# Mutations at the interface of a minibinder and a bacterial NFACT domain

Target, from a bacterial NFACT RNA binding domain-containing protein: MARRFVSPDGFTVLVGRSAADNDLLTLKLGEPRDAWLHVAAGSGSHVVVRNPEGLERLPRDTLRFAAALAVSYSKARRGGSVTVHVATCADVSKPRGLPPGKVQLRRFSSVQVSPSRED

Starting binder, 65 residues: MTEEEELLRWFDVLLKAGPDELTGFERAFTQMAYEIFREDGFEELPPFVRRLLRRIVEKVERRRR

The predicted pose of the binder on its target:
Amino acid sequence: MARRFVSPDGFTVLVGRSAADNDLLTLKLGEPRDAWLHVAAGSGSHVVVRNPEGLERLPRDTLRFAAALAVSYSKARRGGSVTVHVATCADVSKPRGLPPGKVQLRRFSSVQVSPSRED
Amino acid sequence: MTEEEELLRWFDVLLKAGPDELTGFERAFTQMAYEIFREDGFEELPPFVRRLLRRIVEKVERRRR
Repeated sequence: MARRFVSPDGFTVLVGRSAADNDLLTLKLGEPRDAWLHVAAGSGSHVVVRNPEGLERLPRDTLRFAAALAVSYSKARRGGSVTVHVATCADVSKPRGLPPGKVQLRRFSSVQVSPSRED
Repeated sequence: MTEEEELLRWFDVLLKAGPDELTGFERAFTQMAYEIFREDGFEELPPFVRRLLRRIVEKVERRRR
């Protein structure tokens, strides 16, 4: 079962708990206009932002919040900046043969997440 | 003091913070971190999350001086 959070703007944000959970969340539970986020390199949870009103663009703080979750639940948790891909669930597919949790993106944008500097 | 005890102090500071002491993002992030902590425990709180909480606490405490 996915983790559930609420963004600064009141959007529901879901985070997968396992590779199988990521597939279910992204491919079955995600609606076409829901946002989908994942770190660009390496493994990590899929993050889905519910978009029930079908907005073309989600608020900046909501995307920043979701991207922070994507980094937080990833193996890319280093002291530097991490690139996070942002797509809609409509642009995510799973071709036959890909392992659990692996998907293909038709289109995406990227955001940078800069975690706190280590002391 | 243990890392968990320090985290509990951070939550005490941040959850009691006034409406103008945190941005909307910082407040939502604190609530998210608290949910992870309560639901999954200290060891499940990602190090990245703990580091950002520390910075928010330091900001709040600096402004209170």

The site centred on a helical stretch of the target from Asp61 to Tyr73, bordered by Arg3, Phe5 and Pro8, a basic loop around Arg77, and the tail from Val113 onward. From the binder's second helix, Phe25, Ala28, Met32 and Ile36 covered a surface formed by target Phe5, Pro8, Arg64, Phe65, Leu69 and Tyr73. Binder Pro46, in the following loop, and Phe48, in the third helix, lay against target Ser72.

All structures and mutation effects came from computational prediction, and none was measured. Each design was compared with the working design, the best one up to that point.

## The second and third helices

In the presence of Arg38→Glu, predicted binding appeared unaffected. Neither side chain at this second-helix position made steady contact with the target, which probably explains why reversing the charge mattered little. The starting binder remained the working design.

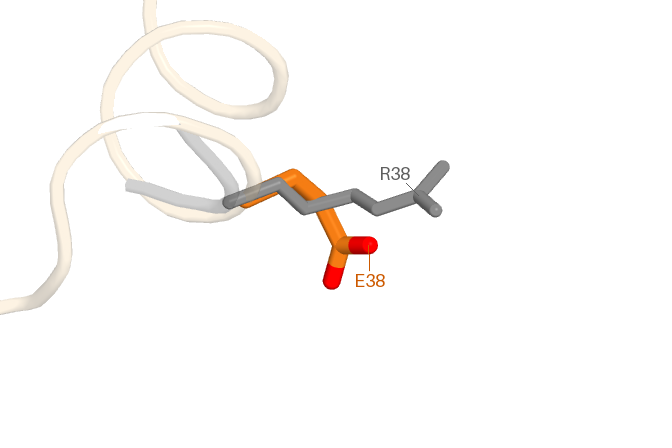
Arg38→Glu, with no target residue near enough to draw; close-ups show the old side chain in gray, the new one in orange and target residues in blue. These views use one predicted model apiece and draw its polar contacts as dashes; only those that persist from model to model count as bonds in the text.

With Phe25→Tyr, Met32→Gln and Phe48→His, the working design was predicted to remain the better binder. Phe25 had rested on target Arg64 and Phe65, Met32 on target Phe5, Phe65 and Leu69, and Phe48 on target Ala68, Ser72, Val113 and Pro115. The variant could not be placed reliably. Each mutation added polarity to a largely hydrophobic contact, a plausible cost, although their effects were not separated.

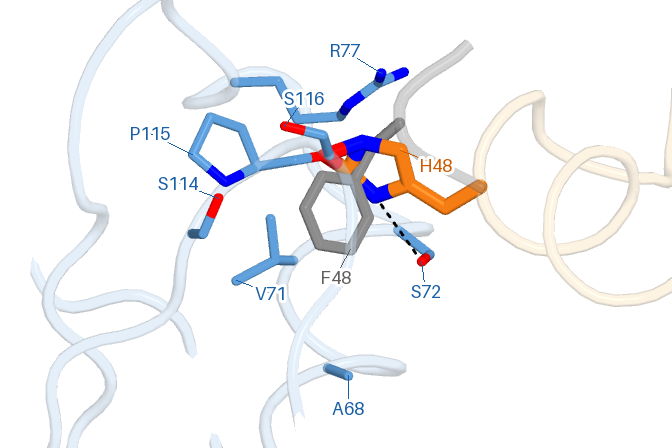
Phe48→His beside target Ala68, Val71, Ser72, Arg77 and Ser114 to Ser116.

The Arg51→Gln variant was predicted to bind more tightly and became the working design. In the third helix, Arg51 had grazed target Arg77, Arg78 and Pro115, whereas glutamine only brushed Pro115. Removing a positive charge near the target's arginines may have relieved repulsion. Binder Glu39 also gained a salt bridge with target Arg17, and binder Asp40 a hydrogen bond to target Tyr73.

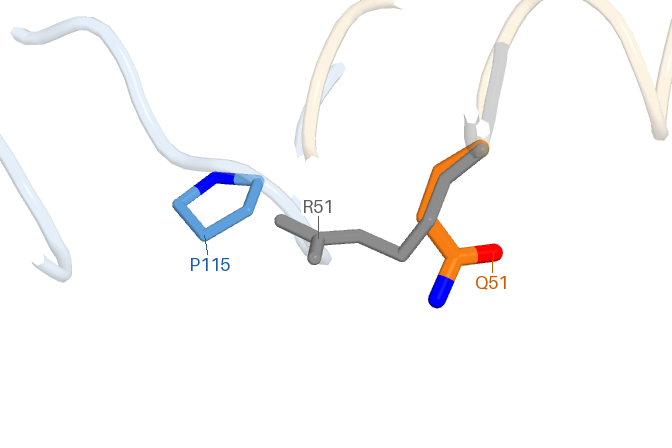
Arg51→Gln near target Pro115, with the old binder laid onto the new pose.

Predicted binding with Phe25→Ser, Met32→Leu and Pro46→Asn worsened sharply, and no dependable pose emerged. In the working design, Phe25 met target Pro8 and Asp61, Met32 met target Phe5, Phe65, Ala68 and Leu69, and Pro46 met target Ser72. Loss of the aromatic ring, branching at position 32 or a looser loop could each have contributed.

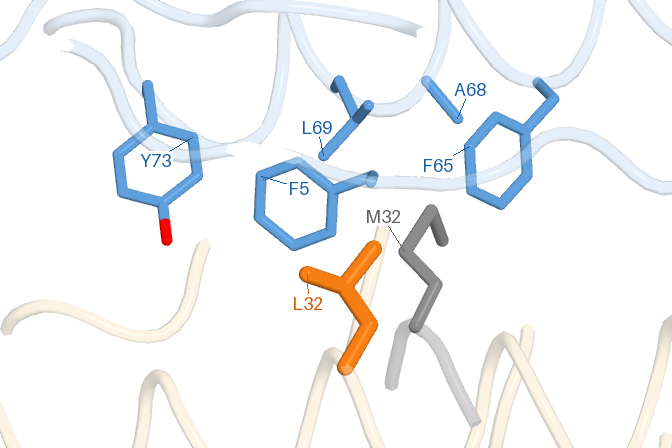
Met32→Leu among target Phe5, Phe65, Ala68, Leu69 and Tyr73.

## The connecting loop and neighbouring helices

The Leu45→Met variant's modelled engagement with the target faded, and the mutation was set aside. Neither residue at this loop position touched the target steadily, so the effect seemed indirect. Binder Glu39 and Asp40 lost their new polar contacts, and binder Glu35 left target Phe5. Binder Leu52 reached target Pro115, but binder Glu26 came near the like-charged target Asp119.

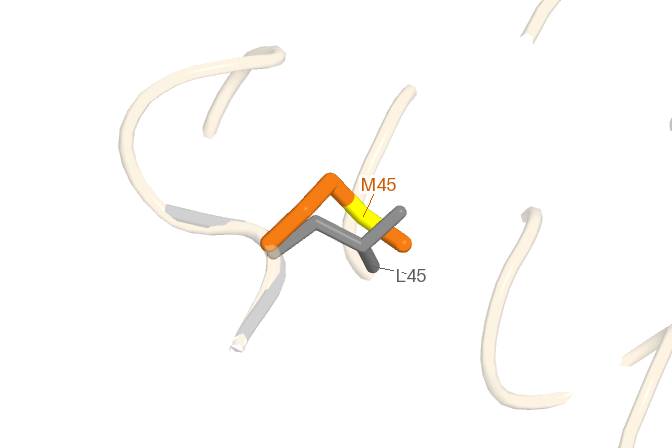
Leu45→Met, with the old binder laid onto the new pose and no target residue in range.

For Met32→Ile, Glu44→Leu and Gln51→Val together, the computed outcome was strongly negative, with no trustworthy pose. Met32 had been embedded in the target's hydrophobic patch, while Glu44 had no steady partner and Gln51 made only glancing contact. Shorter, β-branched isoleucine might have fitted the patch poorly, but the other mutations could not be excluded.

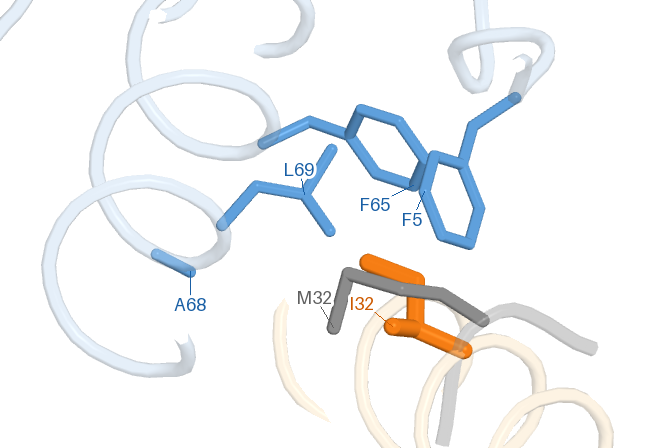
Met32→Ile facing target Phe5, Phe65, Ala68 and Leu69.

With Pro46→Glu alone, predicted binding appeared diminished. Proline had lain against target Ser72, and the glutamate variant had no well-defined placement. The ring probably supplied both a compact contact and a backbone restraint just before the third helix.

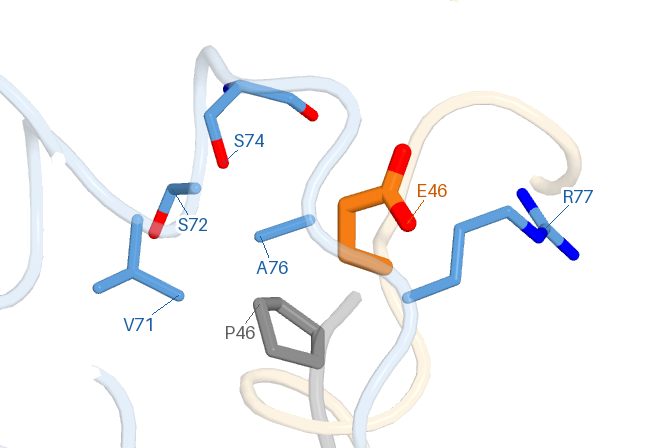
Pro46→Glu near target Val71, Ser72, Ser74, Ala76 and Arg77.

Glu44→Gly was predicted to match the working design and was not adopted. Glutamate had lacked a steady contact, and glycine just skimmed target Arg77. Binder Arg55 gained a hydrogen bond to the backbone of target Pro115, perhaps offsetting binder Asp40's lost links to target Arg3 and Tyr73.

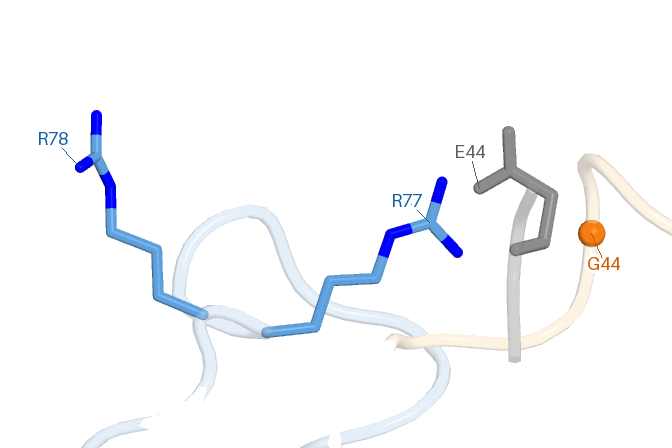
Glu44→Gly beside target Arg77 and Arg78.

## The face of the second helix and its surroundings

The Glu35→Pro variant was predicted to bind less tightly. Glu35 had leaned on target Phe5, whereas proline made no steady contact and the pose shifted. Binder Leu52 picked up target Pro115, but binder Ile36, Glu39 and Asp40 parted from target Tyr73, Arg17 and Arg3, respectively. Proline cannot donate a backbone hydrogen bond and probably distorted the helix.

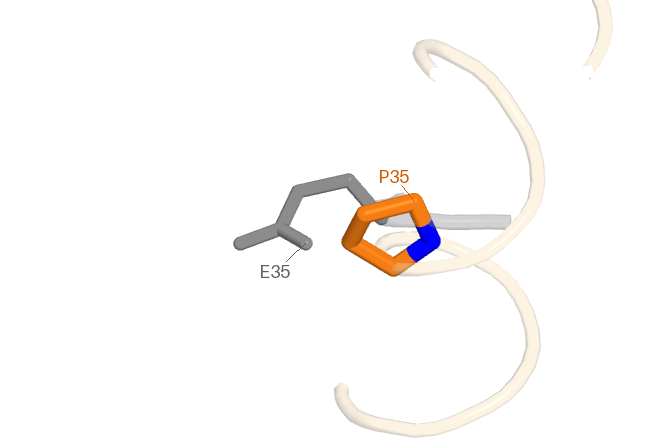
Glu35→Pro, with the old binder laid onto the new pose and no target residue close enough to show.

Predicted binding with Trp10→Phe, Tyr34→Arg and Ile36→Leu improved greatly, and all three entered the working design. Position 10, in the first helix, and position 34 had no steady target contact before or after. Ile36 had touched target Tyr73, and leucine reached Ser72 as well. Binder Met32 gained the same target residues, and binder Phe29 settled onto target Ala68, although binder Asp40 lost its polar contacts. The helix seemed to seat more closely, but no single mutation could be credited.

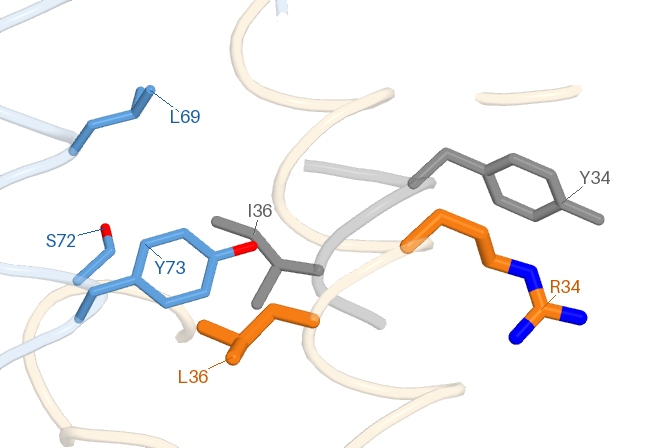
Ile36→Leu and Tyr34→Arg, with target Leu69, Ser72 and Tyr73.

With Phe37→Tyr, Arg38→Glu and Leu45→Met, modelled engagement intensified, and this set was also carried forward. Positions 37 and 38 still had no steady partners, Met45 lightly touched target Arg77, and binder Asp40 recovered its salt bridge with target Arg3. The contacts explained the gain only partly. Arg38→Glu alone had been neutral and Leu45→Met alone unfavorable, so the benefit may have come from Tyr37, the combination or the changed background.

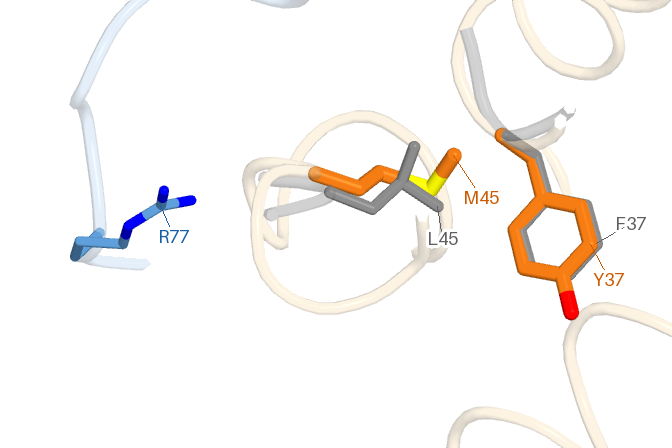
Leu45→Met and Phe37→Tyr, with target Arg77.

The computed outcome of Phe29→Pro was strongly negative for binding. Phe29 had covered target Ala68, and the variant could not be positioned with confidence. Proline removed the aromatic side chain and probably disrupted the helix carrying much of the interface.

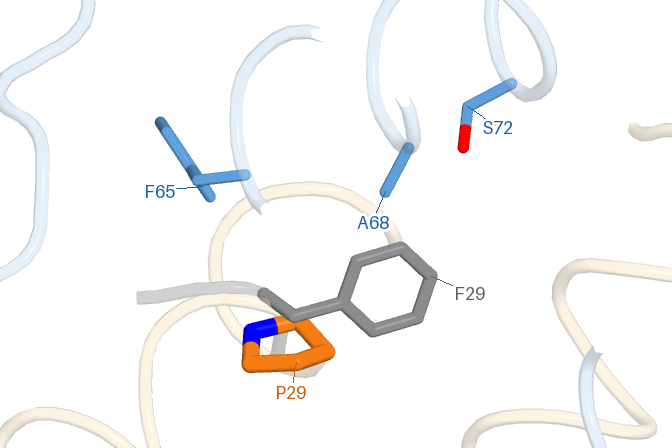
Phe29→Pro near target Phe65, Ala68 and Ser72, with the variant laid onto the earlier design's pose.

In the presence of Met32→Phe, predicted binding appeared weaker. Phenylalanine kept methionine's contacts with target Phe5, Leu69, Ser72 and Tyr73 and added Phe65. However, binder Leu36 left target Ser72, binder Asp40 lost its salt bridge, and binder Glu44 lost a backbone hydrogen bond to target Arg77. The rigid ring may have gained local contact at the expense of the wider fit.

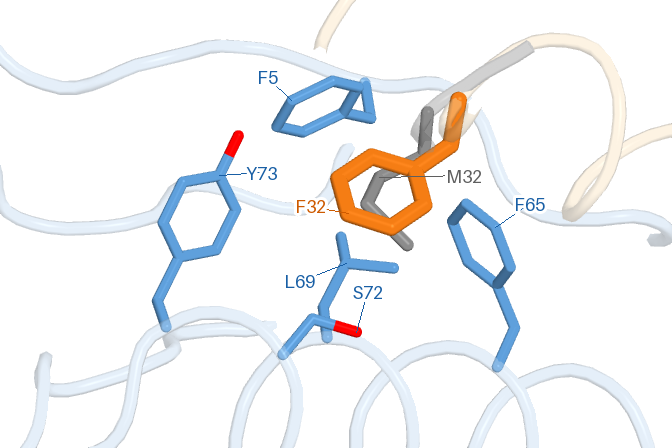
Met32→Phe among target Phe5, Phe65, Leu69, Ser72 and Tyr73.

## The target's basic loop, tail and central helix

Against Ala28→Ser, Glu44→Leu and Arg55→Leu, the working design was predicted to be much the better binder. Ala28 had nestled against target Pro8 and Phe65. Glu44 by then paired with target Lys75, in addition to its backbone bond to Arg77. Arg55, although near the like-charged target Arg64, had rested on target Ser116 and hydrogen-bonded to the backbone of target Pro115 and Arg117. No reliable pose remained, possibly because polarity entered a hydrophobic contact while polar partners were removed elsewhere.

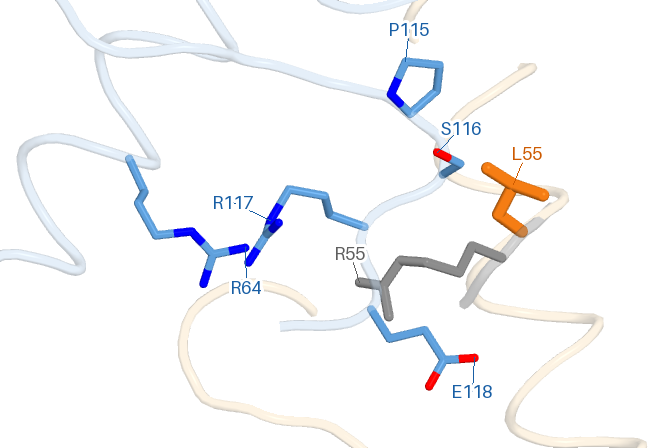
Arg55→Leu beside target Arg64 and Pro115 to Glu118.

The Glu43→Asp variant was predicted to bind about as tightly as the working design, which was retained. Both acids barely reached target Arg77 from the loop, so side-chain length seemed unimportant.

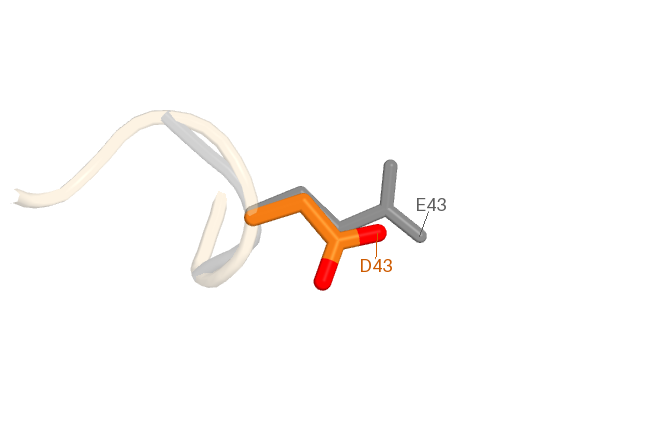
Glu43→Asp, with no target residue near enough to draw.

Predicted binding with Met32→Tyr, Pro47→Asp and Leu52→Ile worsened greatly, leaving no credible pose. Met32 had occupied the hydrophobic patch, while in the third helix Pro47 had met target Arg77 and Leu52 target Pro115. A poorly fitting ring at position 32 would agree with the phenylalanine result, but the three effects were not isolated.

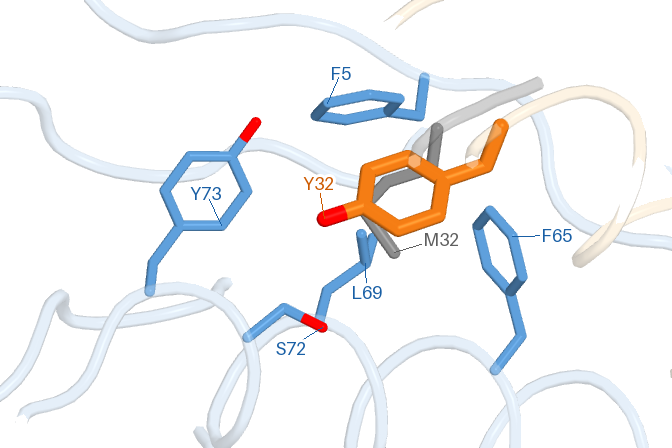
Met32→Tyr facing target Phe5, Phe65, Leu69, Ser72 and Tyr73.

With Phe29→Trp, Glu39→Val and Arg55→Asp, modelled engagement remained steady, and the working design stood. Tryptophan extended the contact with target Ala68 to Phe65 and Leu69, while valine gave up Glu39's salt bridges with target Arg3 and Arg17. Aspartate removed the like-charge pairing with target Arg64, lay against target Pro115 and Ser116, and hydrogen-bonded to the latter's backbone. The pose shifted, and binder Met32 traded target Leu69, Ser72 and Tyr73 for Phe65. Gains and losses may have cancelled.

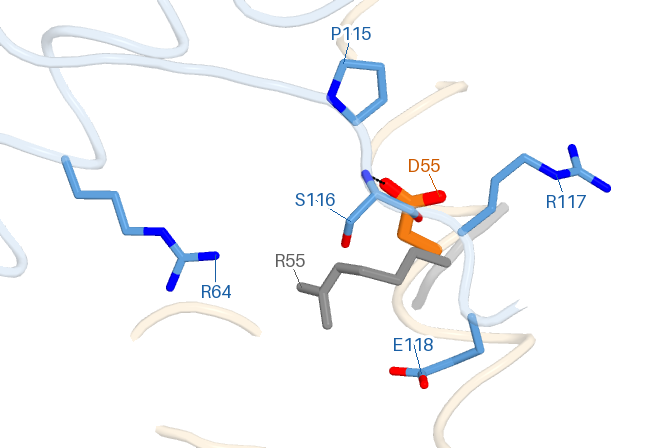
Arg55→Asp beside target Arg64 and Pro115 to Glu118.

## What the target favored

The best design carried Trp10→Phe, Tyr34→Arg, Ile36→Leu, Phe37→Tyr, Arg38→Glu, Leu45→Met and Arg51→Gln. It had a confidently modelled interface and was predicted to bind far better than the starting binder.

Final sequence: MTEEEELLRFFDVLLKAGPDELTGFERAFTQMARELYEEDGFEEMPPFVRQLLRRIVEKVERRRR

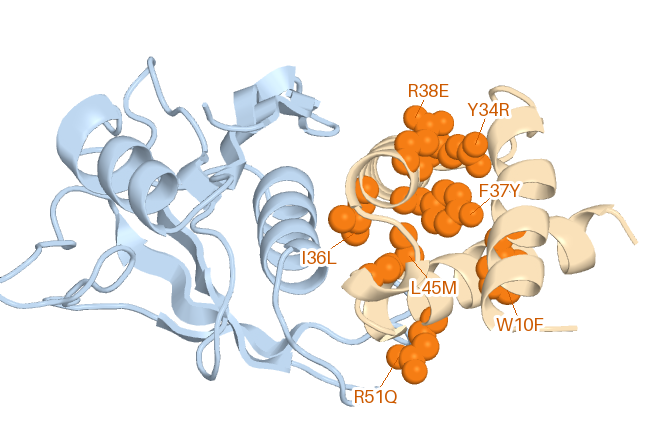
The final complex, with the target in pale blue, the binder in pale orange and side chains that differ from the start as orange spheres.

The predictions favored an unbroken second helix with a hydrophobic face: Phe25, small Ala28, an aromatic residue at 29, flexible Met32 and Leu36. These covered target Phe5, Pro8 and the helix from Arg64 to Tyr73. Every design replacing Met32 fared worse, although only phenylalanine was tested alone.

Further along the binder, the predictions favored Pro46 against target Ser72, with Phe48 and Leu52 against target Pro115. Neutral Gln51 was preferred to arginine near the target's basic loop, and it ultimately hydrogen-bonded to the backbone of target Gly80. Acidic residues at binder positions 39, 40 and 44 complemented target Arg3, Arg17 and Lys75, although individual salt bridges appeared expendable.

The predictions argued against proline within the second helix, a rigid ring at position 32 and loss of Pro46. Less certainly, because those mutations came in groups, they also disfavored polar replacements on the hydrophobic face.